Engineer: Which surface does this binder cover? The target is a nuclear transport factor 2 family protein from Bacteroidota, and the binder is a 79-residue minibinder.

Target: MTTQDVANRLVELMRMGQVQQVQEELYADDVTSTEPAHSPIPSATGKNAVMQKGAAFAAMIETRHGGSFSDAVVGGRYFSCAMTLDATFKEKGRMNLEEICVFEVKEGKIVSDQFFF

Starting binder: SRKNRTFIALETAAIKTANGKTLYFGVLFYREKNGFSADLVAQNVSEPGEIELEAKTEAGVRAKVAAEVKRIVEEEGKR

Modelled complex:
Amino acid sequence: MTTQDVANRLVELMRMGQVQQVQEELYADDVTSTEPAHSPIPSATGKNAVMQKGAAFAAMIETRHGGSFSDAVVGGRYFSCAMTLDATFKEKGRMNLEEICVFEVKEGKIVSDQFFF
Amino acid sequence: SRKNRTFIALETAAIKTANGKTLYFGVLFYREKNGFSADLVAQNVSEPGEIELEAKTEAGVRAKVAAEVKRIVEEEGKR
């Protein structure tokens, strides 16, 4: 799979709400996930750690009100997407999250992701 | 729907099924007015969703979570 193929598959799955499938199907076993310094969510290394963090995040949501995931912009082995999430969290109330996601592709797999907000 | 309950803990697990599939669990534990509850989420499963469990004691609700996790892992391993 090219970088464009990976990006297209990721956007397709994300628009269906299948974040788990993106990570299972497209993430390398040694993937790194980087959060900005001010993020309440820590960076993680390894596919299992990233997917466990995903399960924790899913459990924190009381109600999902909406969200979006943009088409990808591809540059070399990288692509980026804009993401929004409007959700009520069990402990934090209603939040509107807006982020830029950047993904790095090697050999048809995502080897790193980074989030900007 | 809102609940009047107090957060105790967030716990996670990754468990491999008999057929080699890895399942991911997130669970929130709460104290209720008259007992304890847990909200259990399983990822990479055939029937996604949230499972709500309750018991009179914290140990009781933890036992119910463990039983439900075991049930899900066994069901997903039956392929």

Analyst: The binder's sheet lies across the target's helical stretch from Asn48 to Ala59, which runs from polar residues into a patch of alanines. It also reaches the target's Gln20 and a loop bearing Lys90 and Glu91. All structures and binding effects here are computed, not measured.

Engineer: Would swapping K16E and Y30F into the binder be a step backward?

Analyst: Yes, predicted binding worsens sharply, and no reliable pose emerges. Binder Lys16 has no steady target contact, while Tyr30 hydrogen-bonds to the target's Glu91. This mutant can't separate reversing the charge from removing the hydroxyl.

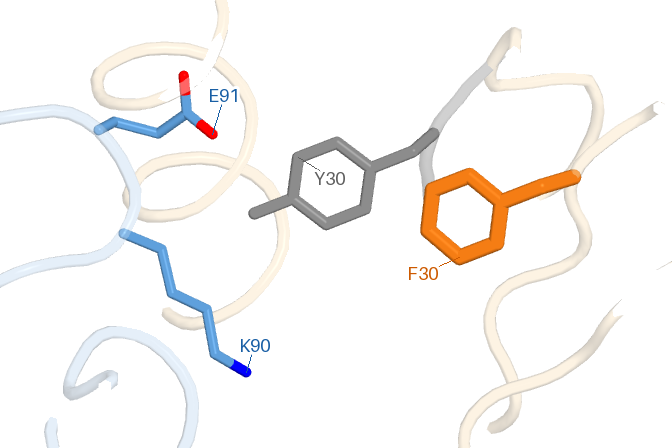
Y30F overlaid on the earlier pose near Lys90 and Glu91, with the old side chain gray, the new one orange and target residues blue. Only one of the repeated predictions is pictured each time, with dashes for its possible hydrogen bonds; the text goes by what most predictions agree on, which may be fewer bonds.

Engineer: Would Y30F with G77A make the binder better?

Analyst: Probably not; it looks unchanged. Phe30 loses the hydrogen bond but still rests against the target's Glu91, and helix position 77 makes no steady contact either way. The bond seems dispensable, which casts suspicion on K16E in the previous mutant. The starting design remains the parent sequence.

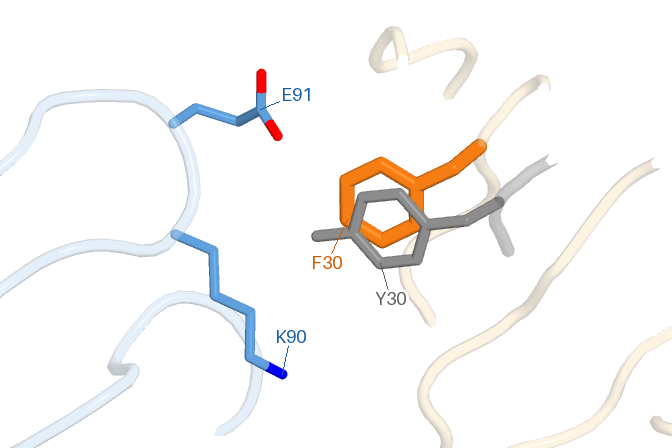
Y30F beside the target's Lys90 and Glu91.

Engineer: Would it bind better or worse after F7A and T12S?

Analyst: Better, by prediction. In the first strand, Ala7 still touches the target's Glu91, and Ser12 keeps threonine's hydrogen bond to target Gln52 while leaving Ala56. Binder Leu28, Tyr30 and Asn44 also lose some packing, so the contacts don't explain the gain, and neither swap gets sole credit. Both enter the parent sequence.

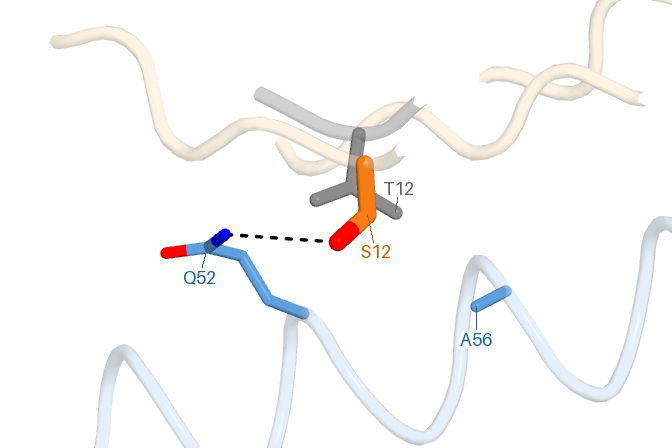
T12S with the target's Gln52 and Ala56.

Engineer: What is the net effect of adding G26V and V41F?

Analyst: A large predicted loss, with no convincing pose. Binder Gly26, in the second strand, grazes the target's Ala55, Ala56 and Ala59, while Val41, in the third, sits against Ala58 and Ala59. Added bulk at either site could hold the sheet off the helix.

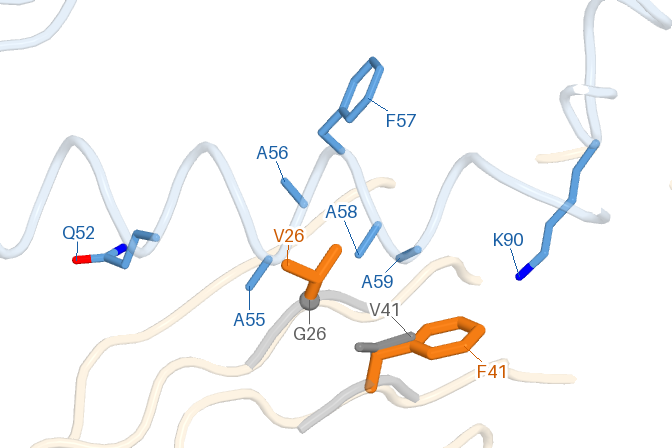
G26V and V41F overlaid on the earlier pose, near target Ala55, Ala56, Ala58 and Ala59.

Engineer: Explain what G26A does to binding.

Analyst: It impairs predicted binding. The new methyl presses on the target's Ala55 and Ala56, which glycine only brushes. Meanwhile, binder Gln43 loses its packing against target Gln20, and Asn44 gains a hydrogen bond there. Even one methyl may disturb how the sheet sits.

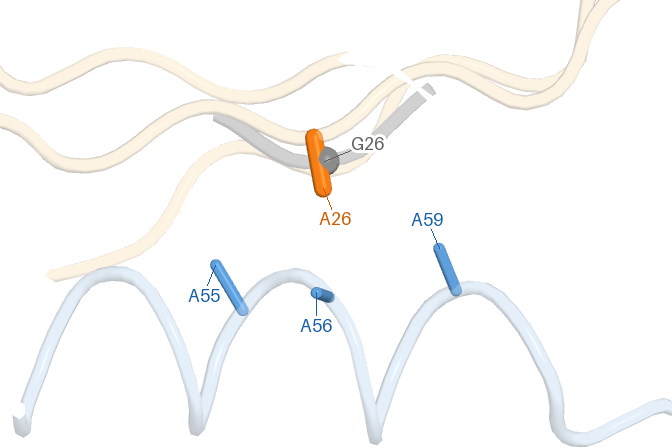
G26A facing the target's Ala55, Ala56 and Ala59.

Engineer: Does G26P sacrifice binding strength?

Analyst: Yes, a great deal in the prediction, and the binder's placement becomes uncertain. Proline puts a ring where glycine leaves room for the target's alanines. It also lacks the backbone NH that strands use for pairing, so the sheet itself may suffer.

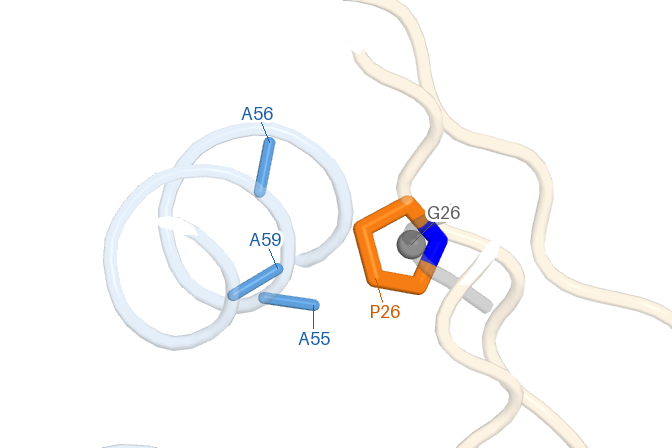
G26P by the target's Ala55, Ala56 and Ala59.

Engineer: Would A14R be a step backward?

Analyst: Yes, a long one: modelled binding falls and no dependable pose remains. Binder Ala14 lies against the target's Gln52, and a long, charged arginine probably cannot fit that close approach.

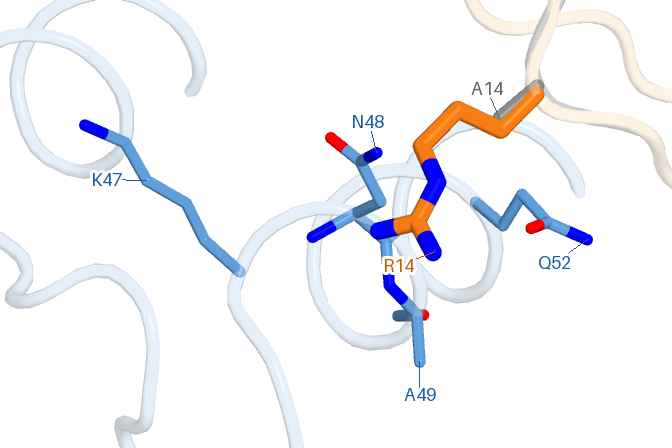
A14R overlaid on the earlier pose, near target Lys47, Asn48 and Gln52.

Engineer: Would V41M make the binder better?

Analyst: Probably not; it looks much worse, with no settled pose. Valine is compact, favors strands and fits against the target's Ala58 and Ala59. Methionine is also hydrophobic, but this shallow patch may offer nowhere for its extra length.

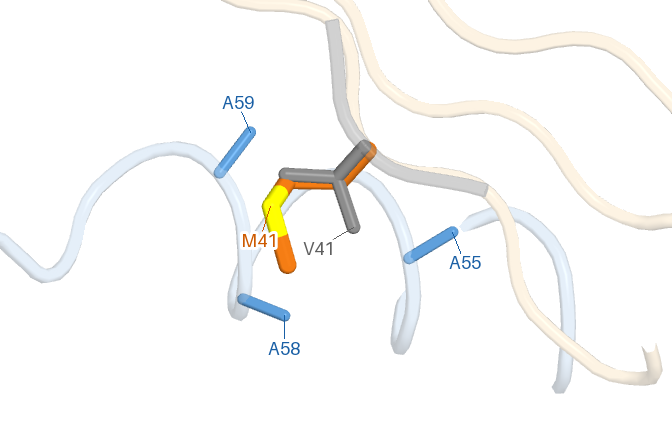
V41M near the target's Ala55, Ala58 and Ala59.

Engineer: Would the present parent sequence bind better or worse after Y30F alone?

Analyst: Better, the model suggests. In this background, binder Tyr30 only skims the target's Lys90 and Glu91, whereas Phe30 settles against Lys90. The hydroxyl no longer has a target partner, and the ring plausibly suits the hydrocarbon part of lysine. Y30F joins F7A and T12S in the parent sequence.

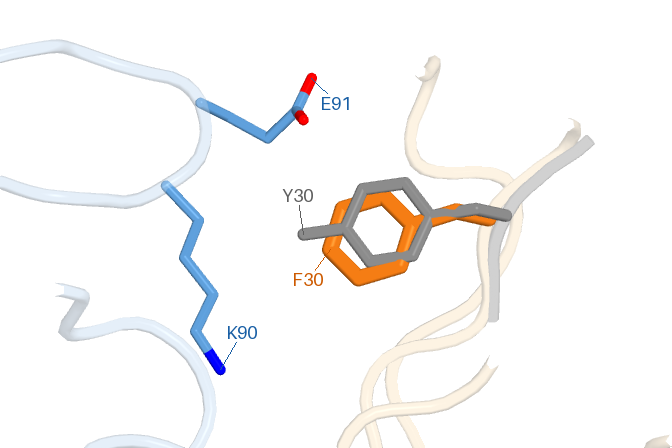
Y30F next to the target's Lys90 and Glu91.

Engineer: What is the net effect of Y24T with G26V?

Analyst: A heavy computed loss, without a trustworthy pose. Binder Tyr24 hydrogen-bonds to the target's Asn48 and covers Asn48, Met51 and Gln52, a span threonine is unlikely to match. But valine again replaces Gly26, so tyrosine's own contribution stays unresolved.

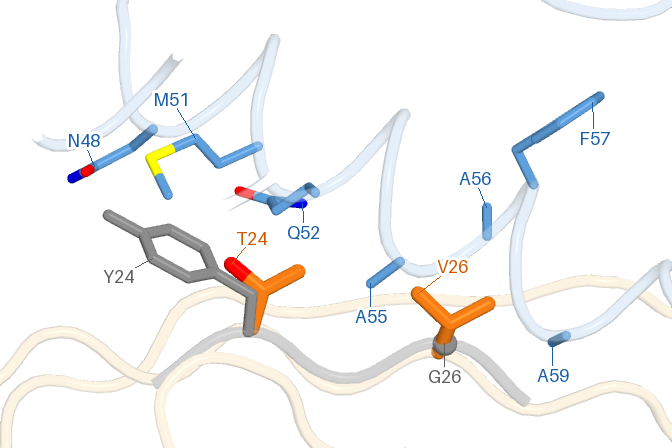
Y24T and G26V overlaid on the earlier pose, along target Asn48, Met51, Gln52, Ala55 and Ala56.

Engineer: Explain what S12A and Q43V do together.

Analyst: They are expected to impair binding. Ala12 still touches the target's Gln52 but cannot make serine's hydrogen bond. Val43, like the glutamine it replaces, contacts target Gln20 and Ala55. The missing bond is a plausible cause, though neither swap is isolated.

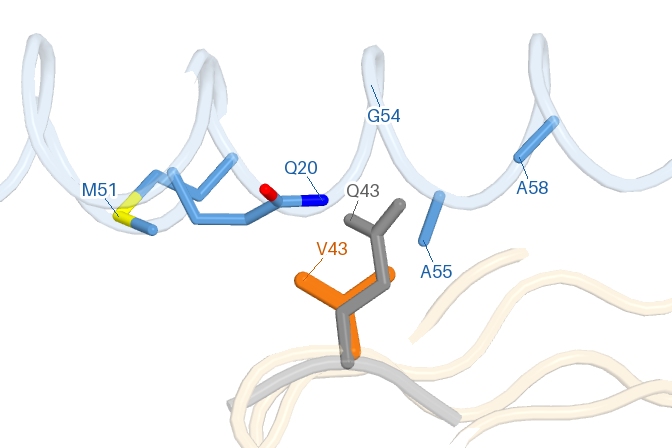
Q43V near the target's Gln20, Met51 and Ala55.

Engineer: Does S12K sacrifice binding strength?

Analyst: Yes, predicted strength drops steeply, and the complex has no reliable arrangement. Serine bonds to the target's Gln52 at short range. Lysine can donate hydrogen bonds too, but is probably too long for this spot.

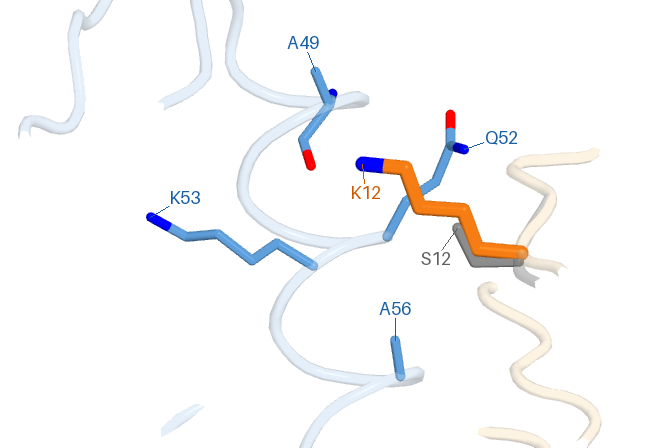
S12K overlaid on the earlier pose, near target Gln52, Lys53 and Ala56.

Engineer: Would L10M with D39M be a step backward?

Analyst: Yes, computed binding worsens greatly, leaving no clear pose. Binder Leu10 nestles against the target's Ala56 and Met60, and Asp39 forms a salt bridge with its Lys90. Methionine changes the shape of the first and removes the charge of the second; either could matter.

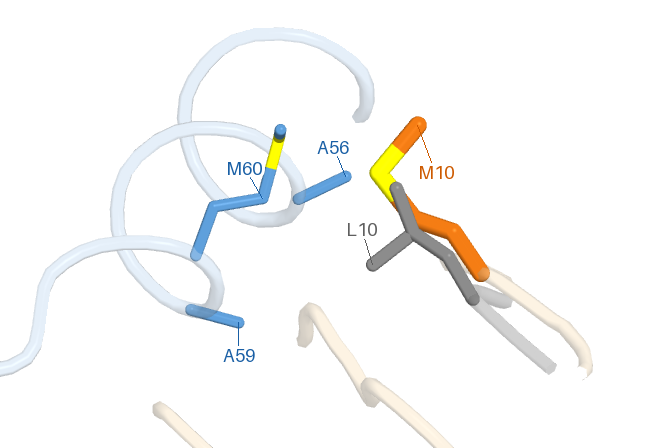
L10M beside the target's Ala56, Ala59 and Met60.

Engineer: Would E50R make the binder better?

Analyst: Probably not; it looks far worse. Binder Glu50, in the fourth strand, forms a salt bridge with the target's Lys90. Arg50 instead pairs with target Glu62 and hydrogen-bonds to the backbone of Ile61 and Glu62. Yet it puts positive charge near Lys90, and binder Asp39 ends up near the like-charged Glu62. The lost bridge and these repulsions apparently outweigh the new bonds.

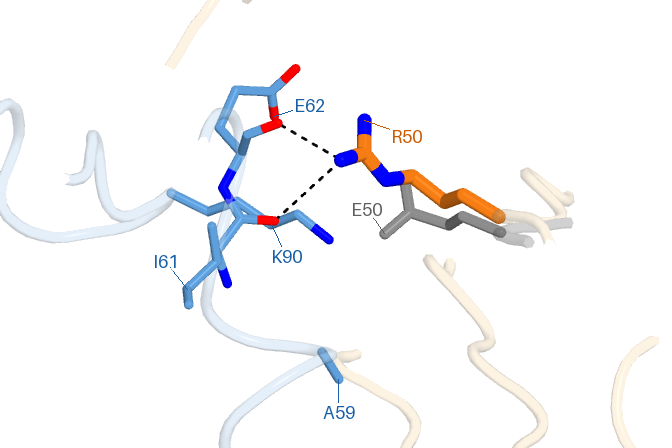
E50R among the target's Ile61, Glu62 and Lys90.

Engineer: Would it bind better or worse after S12K and A14L?

Analyst: Much worse, apparently, with no credible pose predicted. Binder Ser12 and Ala14 both meet the target's Gln52, and Ala14 also touches Asn48, so enlarging them may crowd the helix. S12K is damaging alone, which leaves leucine's effect unknown.

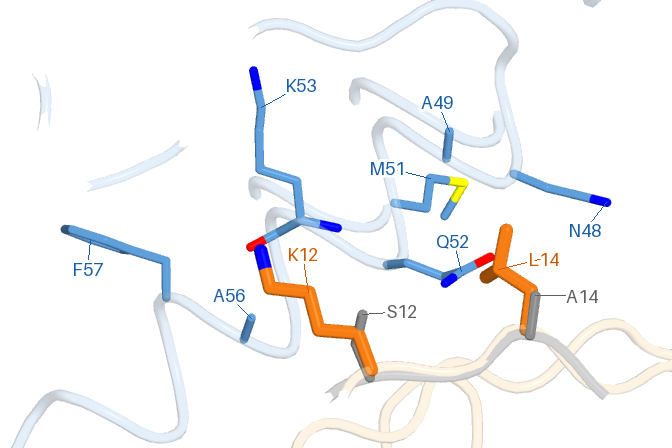
S12K and A14L overlaid on the earlier pose, around target Asn48, Gln52 and Ala56.

Engineer: What is the net effect of S12N?

Analyst: A large predicted loss. Asn12 keeps a hydrogen bond and packing with the target's Gln52 and adds contact with Ala56, so the contacts alone don't account for it. Perhaps the amide fits less comfortably than a small hydroxyl.

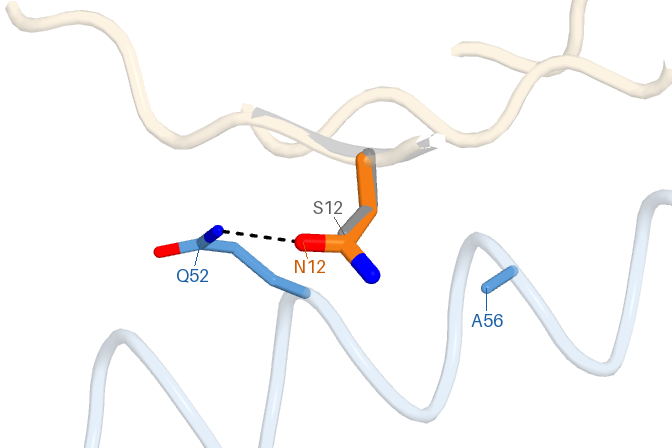
S12N with the target's Gln52 and Ala56.

Engineer: Which design is best overall?

Analyst: The one carrying F7A, T12S and Y30F. It is predicted to bind far better than the starting design, and its interface is modelled with confidence.

Final binder: SRKNRTAIALESAAIKTANGKTLYFGVLFFREKNGFSADLVAQNVSEPGEIELEAKTEAGVRAKVAAEVKRIVEEEGKR

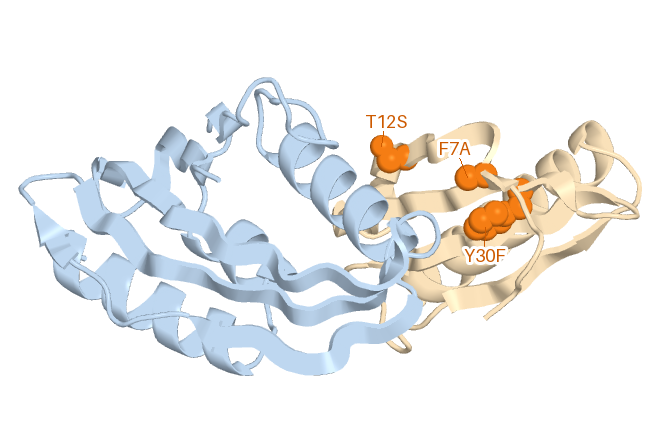
The final complex, with the target pale blue, the binder pale orange and side chains that differ from the start as orange spheres.

Engineer: What does this target want from a binder?

Analyst: The predictions favor a sheet that lies close to the helix. On the binder, that means glycine at 26 and compact valine at 41 over the target's alanines, with alanine at 14 and a small hydroxyl at 12 beside target Gln52. Binder Tyr24, Leu10 and Gln43 complete the helical contacts, though none is changed alone.

Around the target's Lys90, the predictions favor the binder's acidic Glu50 and Asp39, with clearer evidence for Glu50, and phenylalanine at 30 once Ala7 and Ser12 are present. They argue against longer side chains at binder positions 12, 14 and 41, added bulk at 26 and positive charge at 50, even when a swap brings extra contacts.